# Side-chain recognition between a minibinder and a MarR family regulator

The binder covers a long, mostly helical surface in the C-terminal half of a MarR family transcriptional regulator from Streptococcus. Aromatic and aliphatic side chains run along this surface, interspersed with charged ones. The binder, an 84-residue miniprotein, lays two helices against it.

Target sequence: MSHSYALVLFILNQENGKRCKDLAEILCISPPSLSKLVTKLAHQELVTITQDGRIKNIYITDKRRELIPEILQIFNETREKFMEMNQDYNLSGFIKDVNYLREKLK

Starting binder sequence: SNALRQFQLKLLSDGVNALKALMKEARGLIARAKKRLKEAEGDDEGQEEKAEIRATIARMERFLAEAGPKFIAFGKEMMRRVAQ

Predicted structure:
């Protein structure tokens, strides 16, 4: 599960039932991008969407609630290791350098 | 659940495999860049570009030798932990 999915779950774990609008603002992403994330989380039965008129709220499901802390810990450990490994030279720098050589060697 | 675990394993596996493929391509690009530098060895033009290419190769070689294998090993360890 990507970093964006983990952020959605982290926020909902702290305050369940957030409005889609508010969640998109917190994450600094577009509503379509949030909709894609939420749809994938719902497919995995991690969240549900409730609708009262035009207002949509997102809830962590009771079915998966006990798994959320474990999922978040794995993602947090992954993030911390990734940051530690990036102190001297990182993956995005490597990708940039690969692209540079791709262009120079055309 | 088993379904969630399989989803996590697929994401990790795809990431590890993508990095391996990128590292393989990078080794090829480095070889081609070194050949181009050797062919231009007596040419006085483009010394700033040649220096930039050499610096790029050096950073890429360090990643391939050090950070890249660590990213792959970490991804595989995360897969092992998820599979438990």
């Amino acid at each position: 599960m990507s970093h964006s999915y983990a952020l959605v779950l982290f926020i909902l774990n702290q305050e369940n039932g957030k409005r889609c609008k508010d969640l998109a603002e917190i994450l600094c992403i577009s509503p379509p991008s949030l909709s894609k994330l939420v749809t994938k989380l719902a497919h995995q039965e991690l969240v549900t969407i409730t609708q009262d008129g035009r207002i949509k709220n997102i809830y962590i499901t009771d079915k998966r609630r006990e798994l959320i802390p474990e999922i978040l810990q794995i993602f947090n450990e992954t993030r911390e290791k990734f940051m530690e490994m990036n102190q001297d030279y990182n993956l995005s720098g490597f990708i940039k350098d690969v692209n540079y050589l791709r262009e120079k060697l055309k | 659940s088993n379904a969630l675990r399989q989803f996590q394993l697929k994401l990790l596996s795809d990431g590890v495999n993508a990095l391996k493929a990128l590292m393989k391509e990078a080794r090829g690009l480095i070889a081609r860049a070194k050949k181009r530098l050797k062919e231009a060895e007596g040419d006085d033009e483009g010394q700033e570009e040649k220096a930039e290419i050499r610096a790029t190769i050096a950073r890429m070689e360090r990643f391939l030798a050090e950070a890249g294998p660590k990213f792959i090993a970490f991804g595989k360890e995360m897969m092992r932990r998820v599979a438990q």

At the outset, both binder helices close around target Phe94, Val98 and Leu101, with salt bridges to target Asp97, Arg102 and Lys104 nearby. The second helix continues past target Met85 and Phe82 toward Ile74.

All structures and changes in binding described here are computed, not measured. Each design makes replacements in the working design, meaning the best one so far.

## 1. Q8F/M78Q/V82A

With Q8F/M78Q/V82A, the modelled interaction gets stronger. On the binder's first helix, Gln8 only grazes target Ile71, whereas Phe8 rests against target Ile71, Ile74, Phe75 and Thr78. On the second helix, Gln78 hydrogen-bonds to target Thr78, which methionine hardly reached, and Ala82 gives up most of valine's contact with target Ile74.

Covering a nonpolar patch and pairing a hydroxyl are both plausible benefits, although their shares cannot be separated. All three replacements enter the working design.

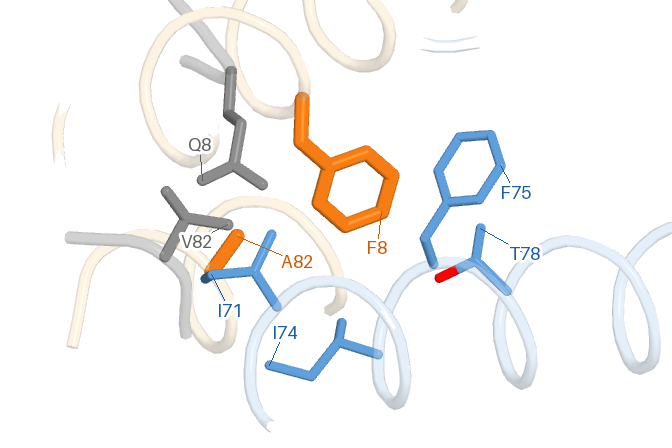
Q8F and V82A beside target Ile71, Ile74, Phe75 and Thr78, with old side chains gray, new ones orange and target residues blue. Only one of the repeated predictions is pictured each time, with dashes for its possible hydrogen bonds; the discussion ignores those that don't recur across predictions.

## 2. R5W/E52F/A67I

R5W/E52F/A67I brings a large predicted loss. Binder Trp5 extends arginine's contact with target Ile71 to Glu70 and Ile74, and binder Ile67 lies against target Tyr89 as alanine did. Binder Phe52 touches target Tyr100 but cannot reproduce glutamate's hydrogen bond to it, and the bond from binder Lys70 to target Tyr89 also disappears. The added nonpolar bulk may be poor compensation for these polar pairings. The working design stands.

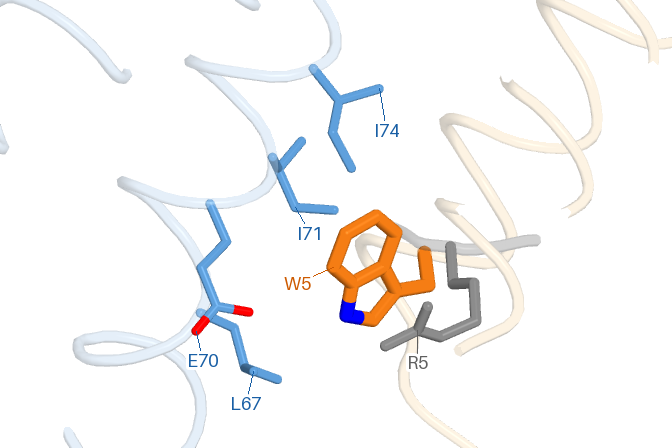
R5W with target Leu67, Glu70, Ile71 and Ile74.

## 3. L4V/E25D/R36K

L4V/E25D/R36K, all on the first helix, is predicted to be harmless but no help. Binder Val4 meets target Ile71 where leucine met Ile68, and binder Asp25 preserves the salt bridge to target Arg102. Binder Lys36 loses arginine's hydrogen bond to the target Lys104 backbone and most of its contact with target Leu105, which suggests some tolerance at this end of the interface. The replacements are not kept.

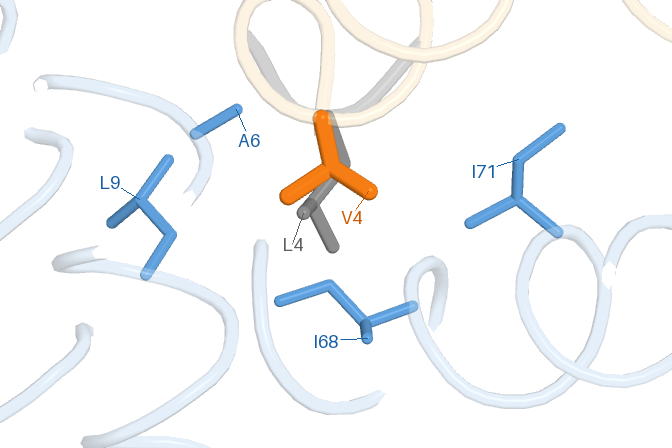
L4V with target Ala6, Leu9, Ile68 and Ile71, the old binder superimposed on the new pose.

## 4. A67G

A67G, on the second helix, is predicted to be helpful. Binder Ala67 rests on target Tyr89, while glycine scarcely reaches it. That tyrosine also loses its hydrogen bond from binder Lys70 and its contact with binder Phe71, as binder Phe63 gains contact with target Asn90.

The contacts do not readily explain the gain, though removing a methyl group may let the helix settle differently. Gly67 joins the working design.

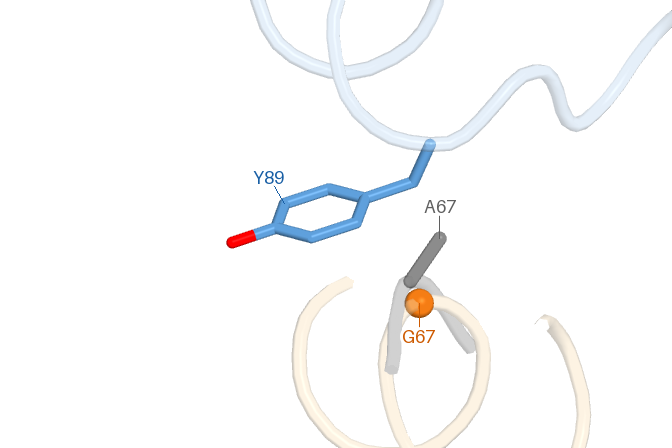
A67G beside target Tyr89.

## 5. F7K/F71Y/R81L

After F7K/F71Y/R81L, the modelled interaction gets much weaker. Binder position 7 goes from no steady contact to brushing target His3. Binder Tyr71 keeps phenylalanine's packing with target Phe82, Met85 and Leu91 and hydrogen-bonds to target Asn86. Binder Leu81 forfeits arginine's salt bridge to target Glu77 and most of its contact with target Ile74.

The missing charge pair, or a hydroxyl in largely nonpolar surroundings, could be responsible. The design is set aside.

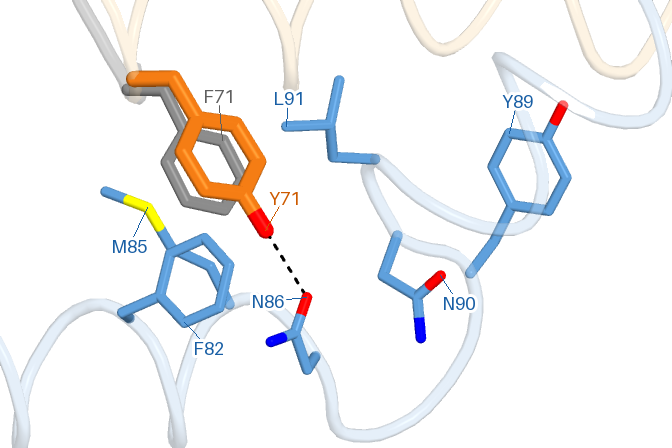
F71Y among target Phe82, Met85, Asn86, Tyr89, Asn90 and Leu91.

## 6. R5S/F63Y/Q78E

R5S/F63Y/Q78E is predicted to be very harmful. Locally, binder Tyr63 adds contact with target Tyr89, and binder Glu78 keeps the hydrogen bond to target Thr78 while forming a salt bridge with target Lys81. However, binder Ser5 loses arginine's contact with target Ile71, and the pose shifts. Binder Leu4 moves toward target Phe82, Met83 and Asn86, and binder Phe8 leaves target Ile74 and Phe75.

Displacement of the first helix may outweigh the new pairings. None of these replacements is retained.

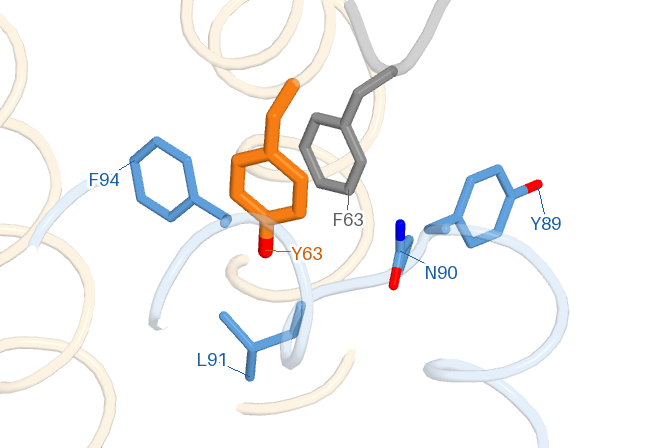
F63Y with target Tyr89, Asn90, Leu91 and Phe94.

## 7. F7A/F8M/K35R

F7A/F8M/K35R leaves predicted binding about the same. Binder positions 7 and 35 make no steady target contact before or after. Binder Met8 holds target Ile74 and Phe75 as phenylalanine did, exchanging target Thr78 for Ile71. A long, flexible nonpolar chain apparently can stand in for the ring. The working design is unchanged.

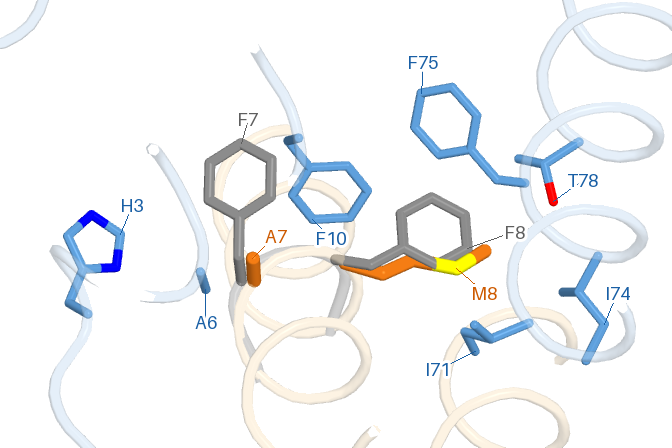
F8M and F7A with target His3, Ala6, Phe10, Ile71, Ile74, Phe75 and Thr78.

## 8. N2P

N2P produces no appreciable predicted change. In the binder's N-terminal loop, Asn2 only skims target Arg64, and proline has no lasting target contact. There seems to be little here to gain or lose, and Asn2 stays.

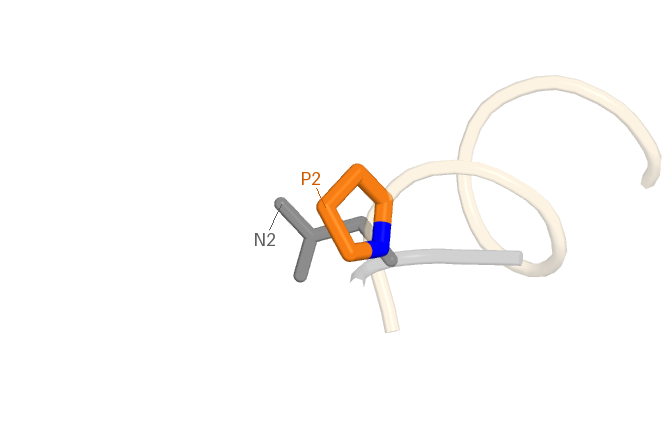
N2P, with no target residue near enough to be drawn.

## 9. E66F/F71Y/F74H

A large predicted loss follows E66F/F71Y/F74H, all on the second helix. Binder Phe66 lies against target Tyr89, which glutamate hardly touched. Binder Tyr71 again hydrogen-bonds to target Asn86, this time reaching target Gln14 and leaving Leu91. Binder His74 retains target Lys81, Phe82 and Met85 but loses Thr78.

Making two neighboring rings more polar probably suits this nonpolar stretch poorly, though neither replacement is tested alone. The design is dropped.

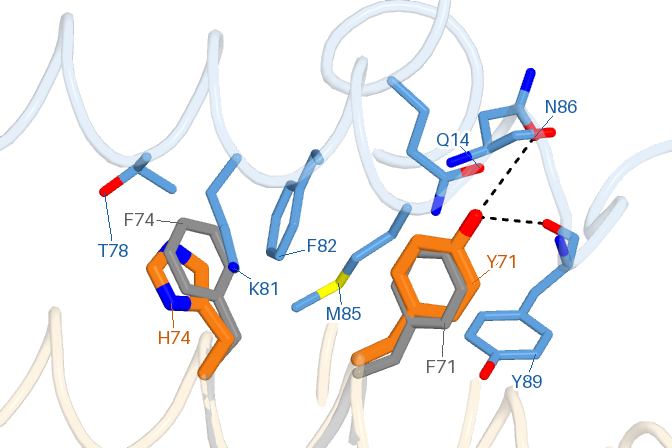
F71Y and F74H with target Gln14, Thr78, Lys81, Phe82, Met85, Asn86 and Tyr89, the old binder superimposed on the new pose.

## 10. F8I/M60F/F74W

F8I/M60F/F74W makes the modelled interaction far weaker. Binder Ile8 merely grazes target Ile74, vacating the patch that phenylalanine covered. Binder Phe60 meets the same target residues as methionine (Phe94, Asp97, Val98 and Leu101), and binder Trp74 also keeps its predecessor's partners. Yet binder Leu22 and Ala33 lose contact with target Val98 and Leu101, respectively.

Too little reach at position 8 and crowding by the larger rings are both possible causes. The working design is retained.

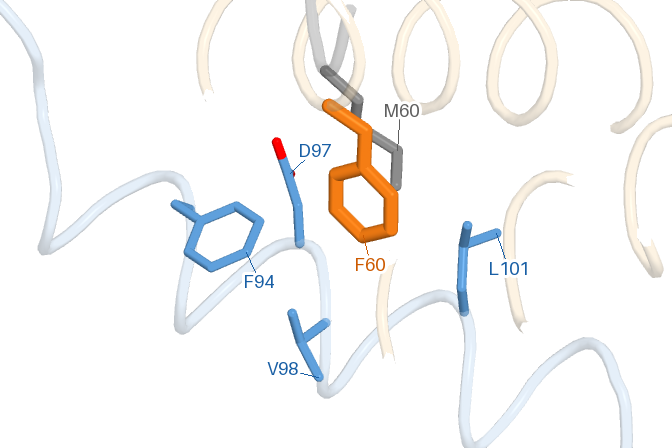
M60F against target Phe94, Asp97, Val98 and Leu101.

## 11. L12Y

L12Y, on the first helix, is predicted to be harmful. Binder Leu12 hardly reaches target Thr78, whereas tyrosine engages target His3, Leu7, Phe75 and Thr78. The pose shifts, however, taking binder Leu4 and Arg5 off target Ile71 and binder Phe8 off target Ile74. The larger side chain seems to win its contacts at its neighbors' expense, and Leu12 is kept.

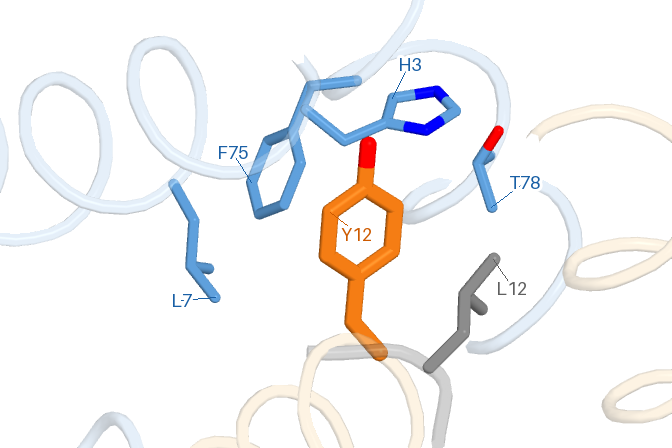
L12Y with target His3, Leu7, Phe75 and Thr78, the old binder superimposed on the new pose.

## 12. R81L

With R81L alone, the modelled interaction gets weaker. Near the end of the binder's second helix, Arg81 lies along target Ile74 and forms a salt bridge with target Glu77. Leucine sustains neither contact, presumably lacking both the reach and the charge. This replacement may therefore explain part of the larger loss in design 5. Arg81 remains.

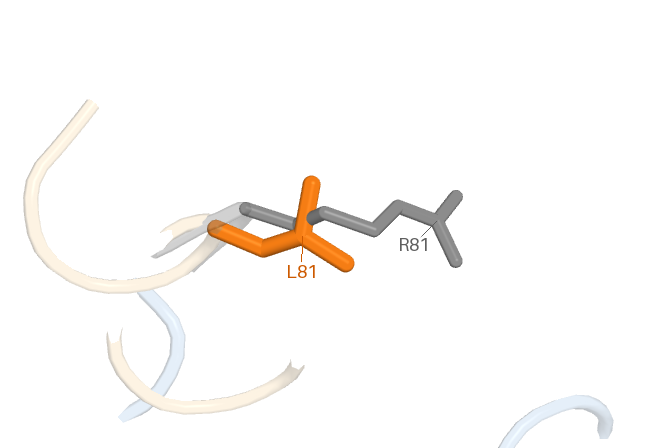
R81L, the old binder superimposed on the new pose, with no target residue near enough to be drawn.

## 13. F71P

For F71P, the prediction is a large loss. Binder Phe71 sits among target Phe82, Met85, Asn86 and Leu91. Proline keeps the first two and touches target Tyr89, but no longer reaches the other pair. It also lacks the amide hydrogen that a helix uses, so backbone strain may compound the missing ring. The replacement is rejected.

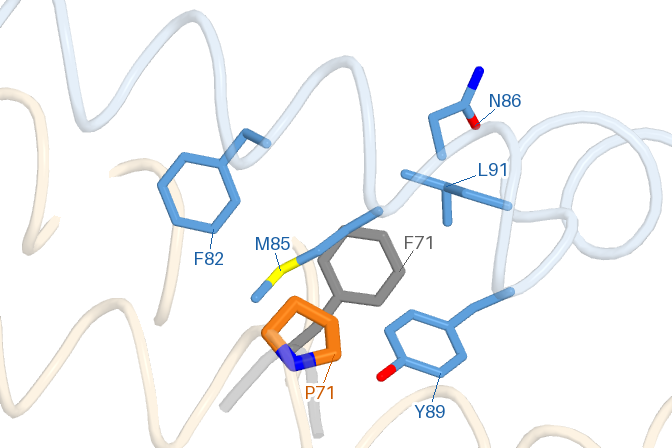
F71P with target Phe82, Met85, Asn86, Tyr89 and Leu91.

## 14. L4W/L29Y/F71S

L4W/L29Y/F71S is predicted to be strongly harmful. Binder Trp4 abandons leucine's site at target Ala6, Leu9 and Ile71 for target Lys63, Glu66 and Leu67. Binder Tyr29 keeps target Leu101, Arg102 and Leu105, adding contact with target Val98 and a hydrogen bond to the arginine. Binder Ser71 only brushes target Phe82 and Met85.

Removal of the ring is a likely contributor, in line with design 13, but is not isolated here. Nothing is carried forward.

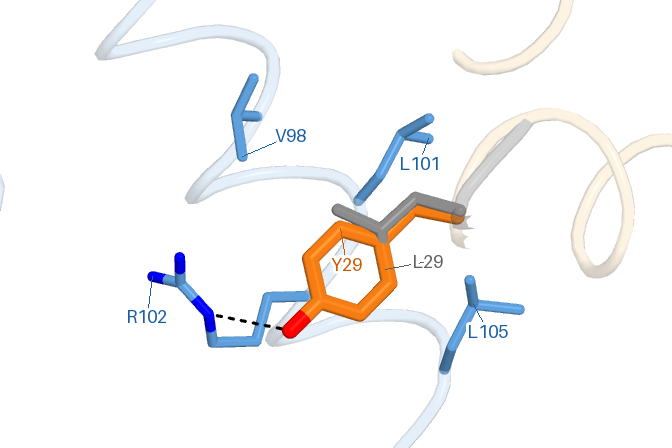
L29Y with target Val98, Leu101, Arg102 and Leu105, the old binder superimposed on the new pose.

## 15. R32Y

R32Y, on the first helix, is predicted to be neutral. Tyrosine rests on target Leu105 as binder Arg32 does, but without the hydrogen bond to its backbone. Binder Arg36 also loses its bond to the target Lys104 backbone. As in design 3, hydrogen bonds to the target's last residues appear to matter little. The working design keeps Arg32.

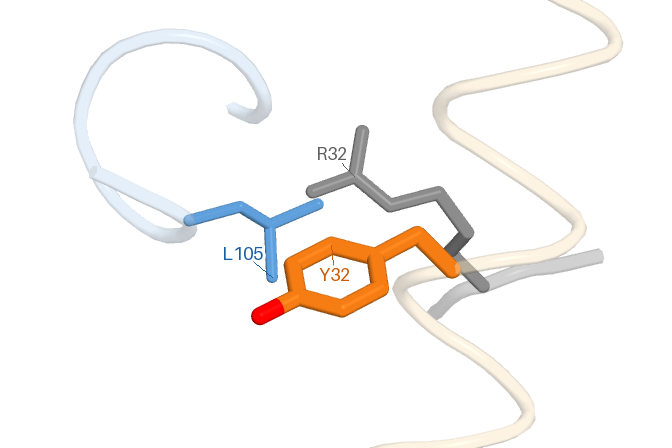
R32Y beside target Leu105.

## 16. A33R/E52L/E66P

Under A33R/E52L/E66P, the modelled interaction weakens sharply. Binder Arg33 extends beyond alanine's contact with target Leu101 to Lys104 and Leu105, hydrogen-bonding to the lysine's backbone, while binder Arg32 and Arg36 lose their bonds to the target backbone. Binder Leu52 gives up the hydrogen bond to target Tyr100, a loss shared with design 2. Binder Pro66 gains contact with target Tyr89 but may distort the second helix. Any of the three could contribute, and none is adopted.

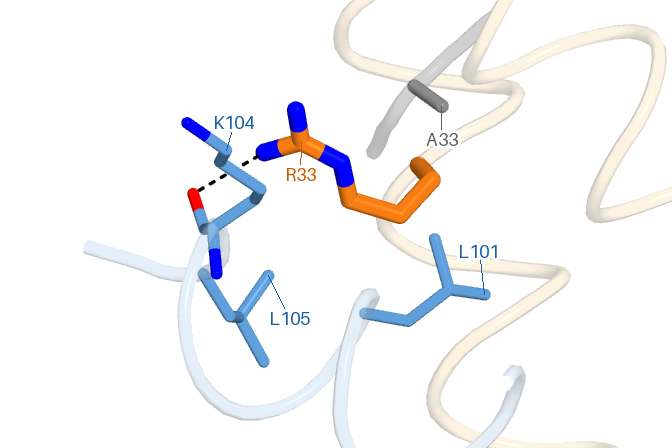
A33R with target Leu101, Lys104 and Leu105.

## 17. S1Y

S1Y gives a large predicted loss. Binder Ser1 hydrogen-bonds through its backbone to target Arg64, whereas tyrosine loses that bond and only skims target Leu46 and Arg64. The ring may displace the chain end, but so small a change in contacts does not account well for the size of the effect. Ser1 is retained.

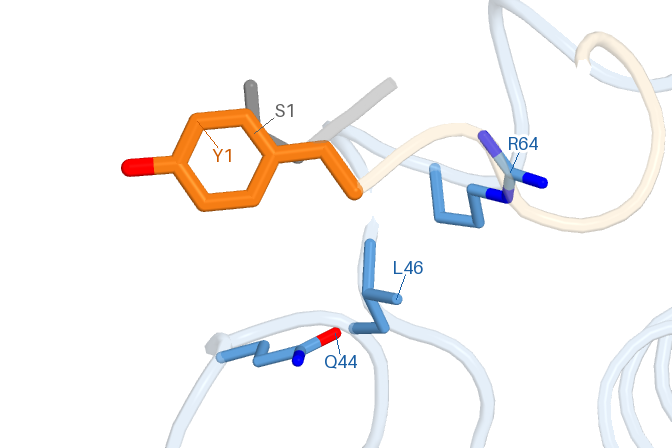
S1Y with target Gln44, Leu46 and Arg64.

## What the target asks of a binder

The best design overall is design 4, which carries Q8F/A67G/M78Q/V82A. Its modelled interaction is far stronger than that of the starting binder, and its interface is predicted with confidence.

Final binder sequence: SNALRQFFLKLLSDGVNALKALMKEARGLIARAKKRLKEAEGDDEGQEEKAEIRATIARMERFLAEGGPKFIAFGKEQMRRAAQ

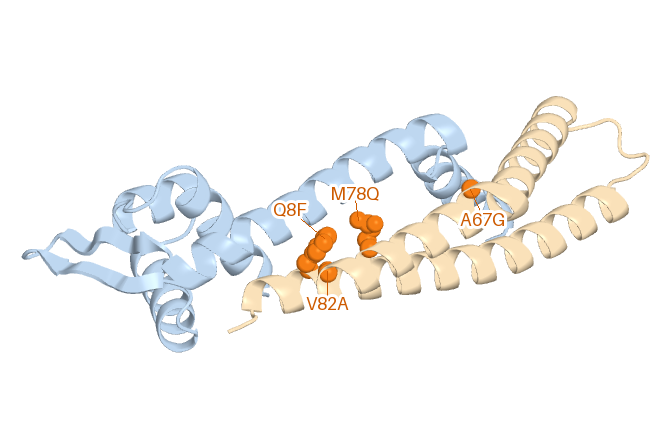
The final complex, with the target pale blue, the binder pale orange and side chains that differ from the start as orange spheres.

The predictions favor nonpolar side chains fitted to three patches. Binder position 8 covers target Ile74 and Phe75 with phenylalanine or, apparently, methionine. Binder Phe71 and Phe74 cover target Phe82 and Met85, and every design that replaces either fares much worse. Binder Leu22, Leu29, Met60 and Phe63 gather around target Phe94, Val98 and Leu101, although their individual contributions are untested.

Among polar contacts, the clearest support is for binder Arg81 opposite target Glu77. Combined replacements also suggest keeping binder Glu52 for target Tyr100 and binder Gln78 for target Thr78. The models prefer glycine to alanine at binder position 67 and serine to tyrosine at position 1, while tolerating the changes tried at positions 2, 25, 32, 35 and 36.

The predictions argue against proline at binder position 71, probably against more polar rings at 71 and 74, and against bulk that moves the first helix, as at position 12. On this surface, a side chain that gains contacts is not expected to help if it dislodges those around it.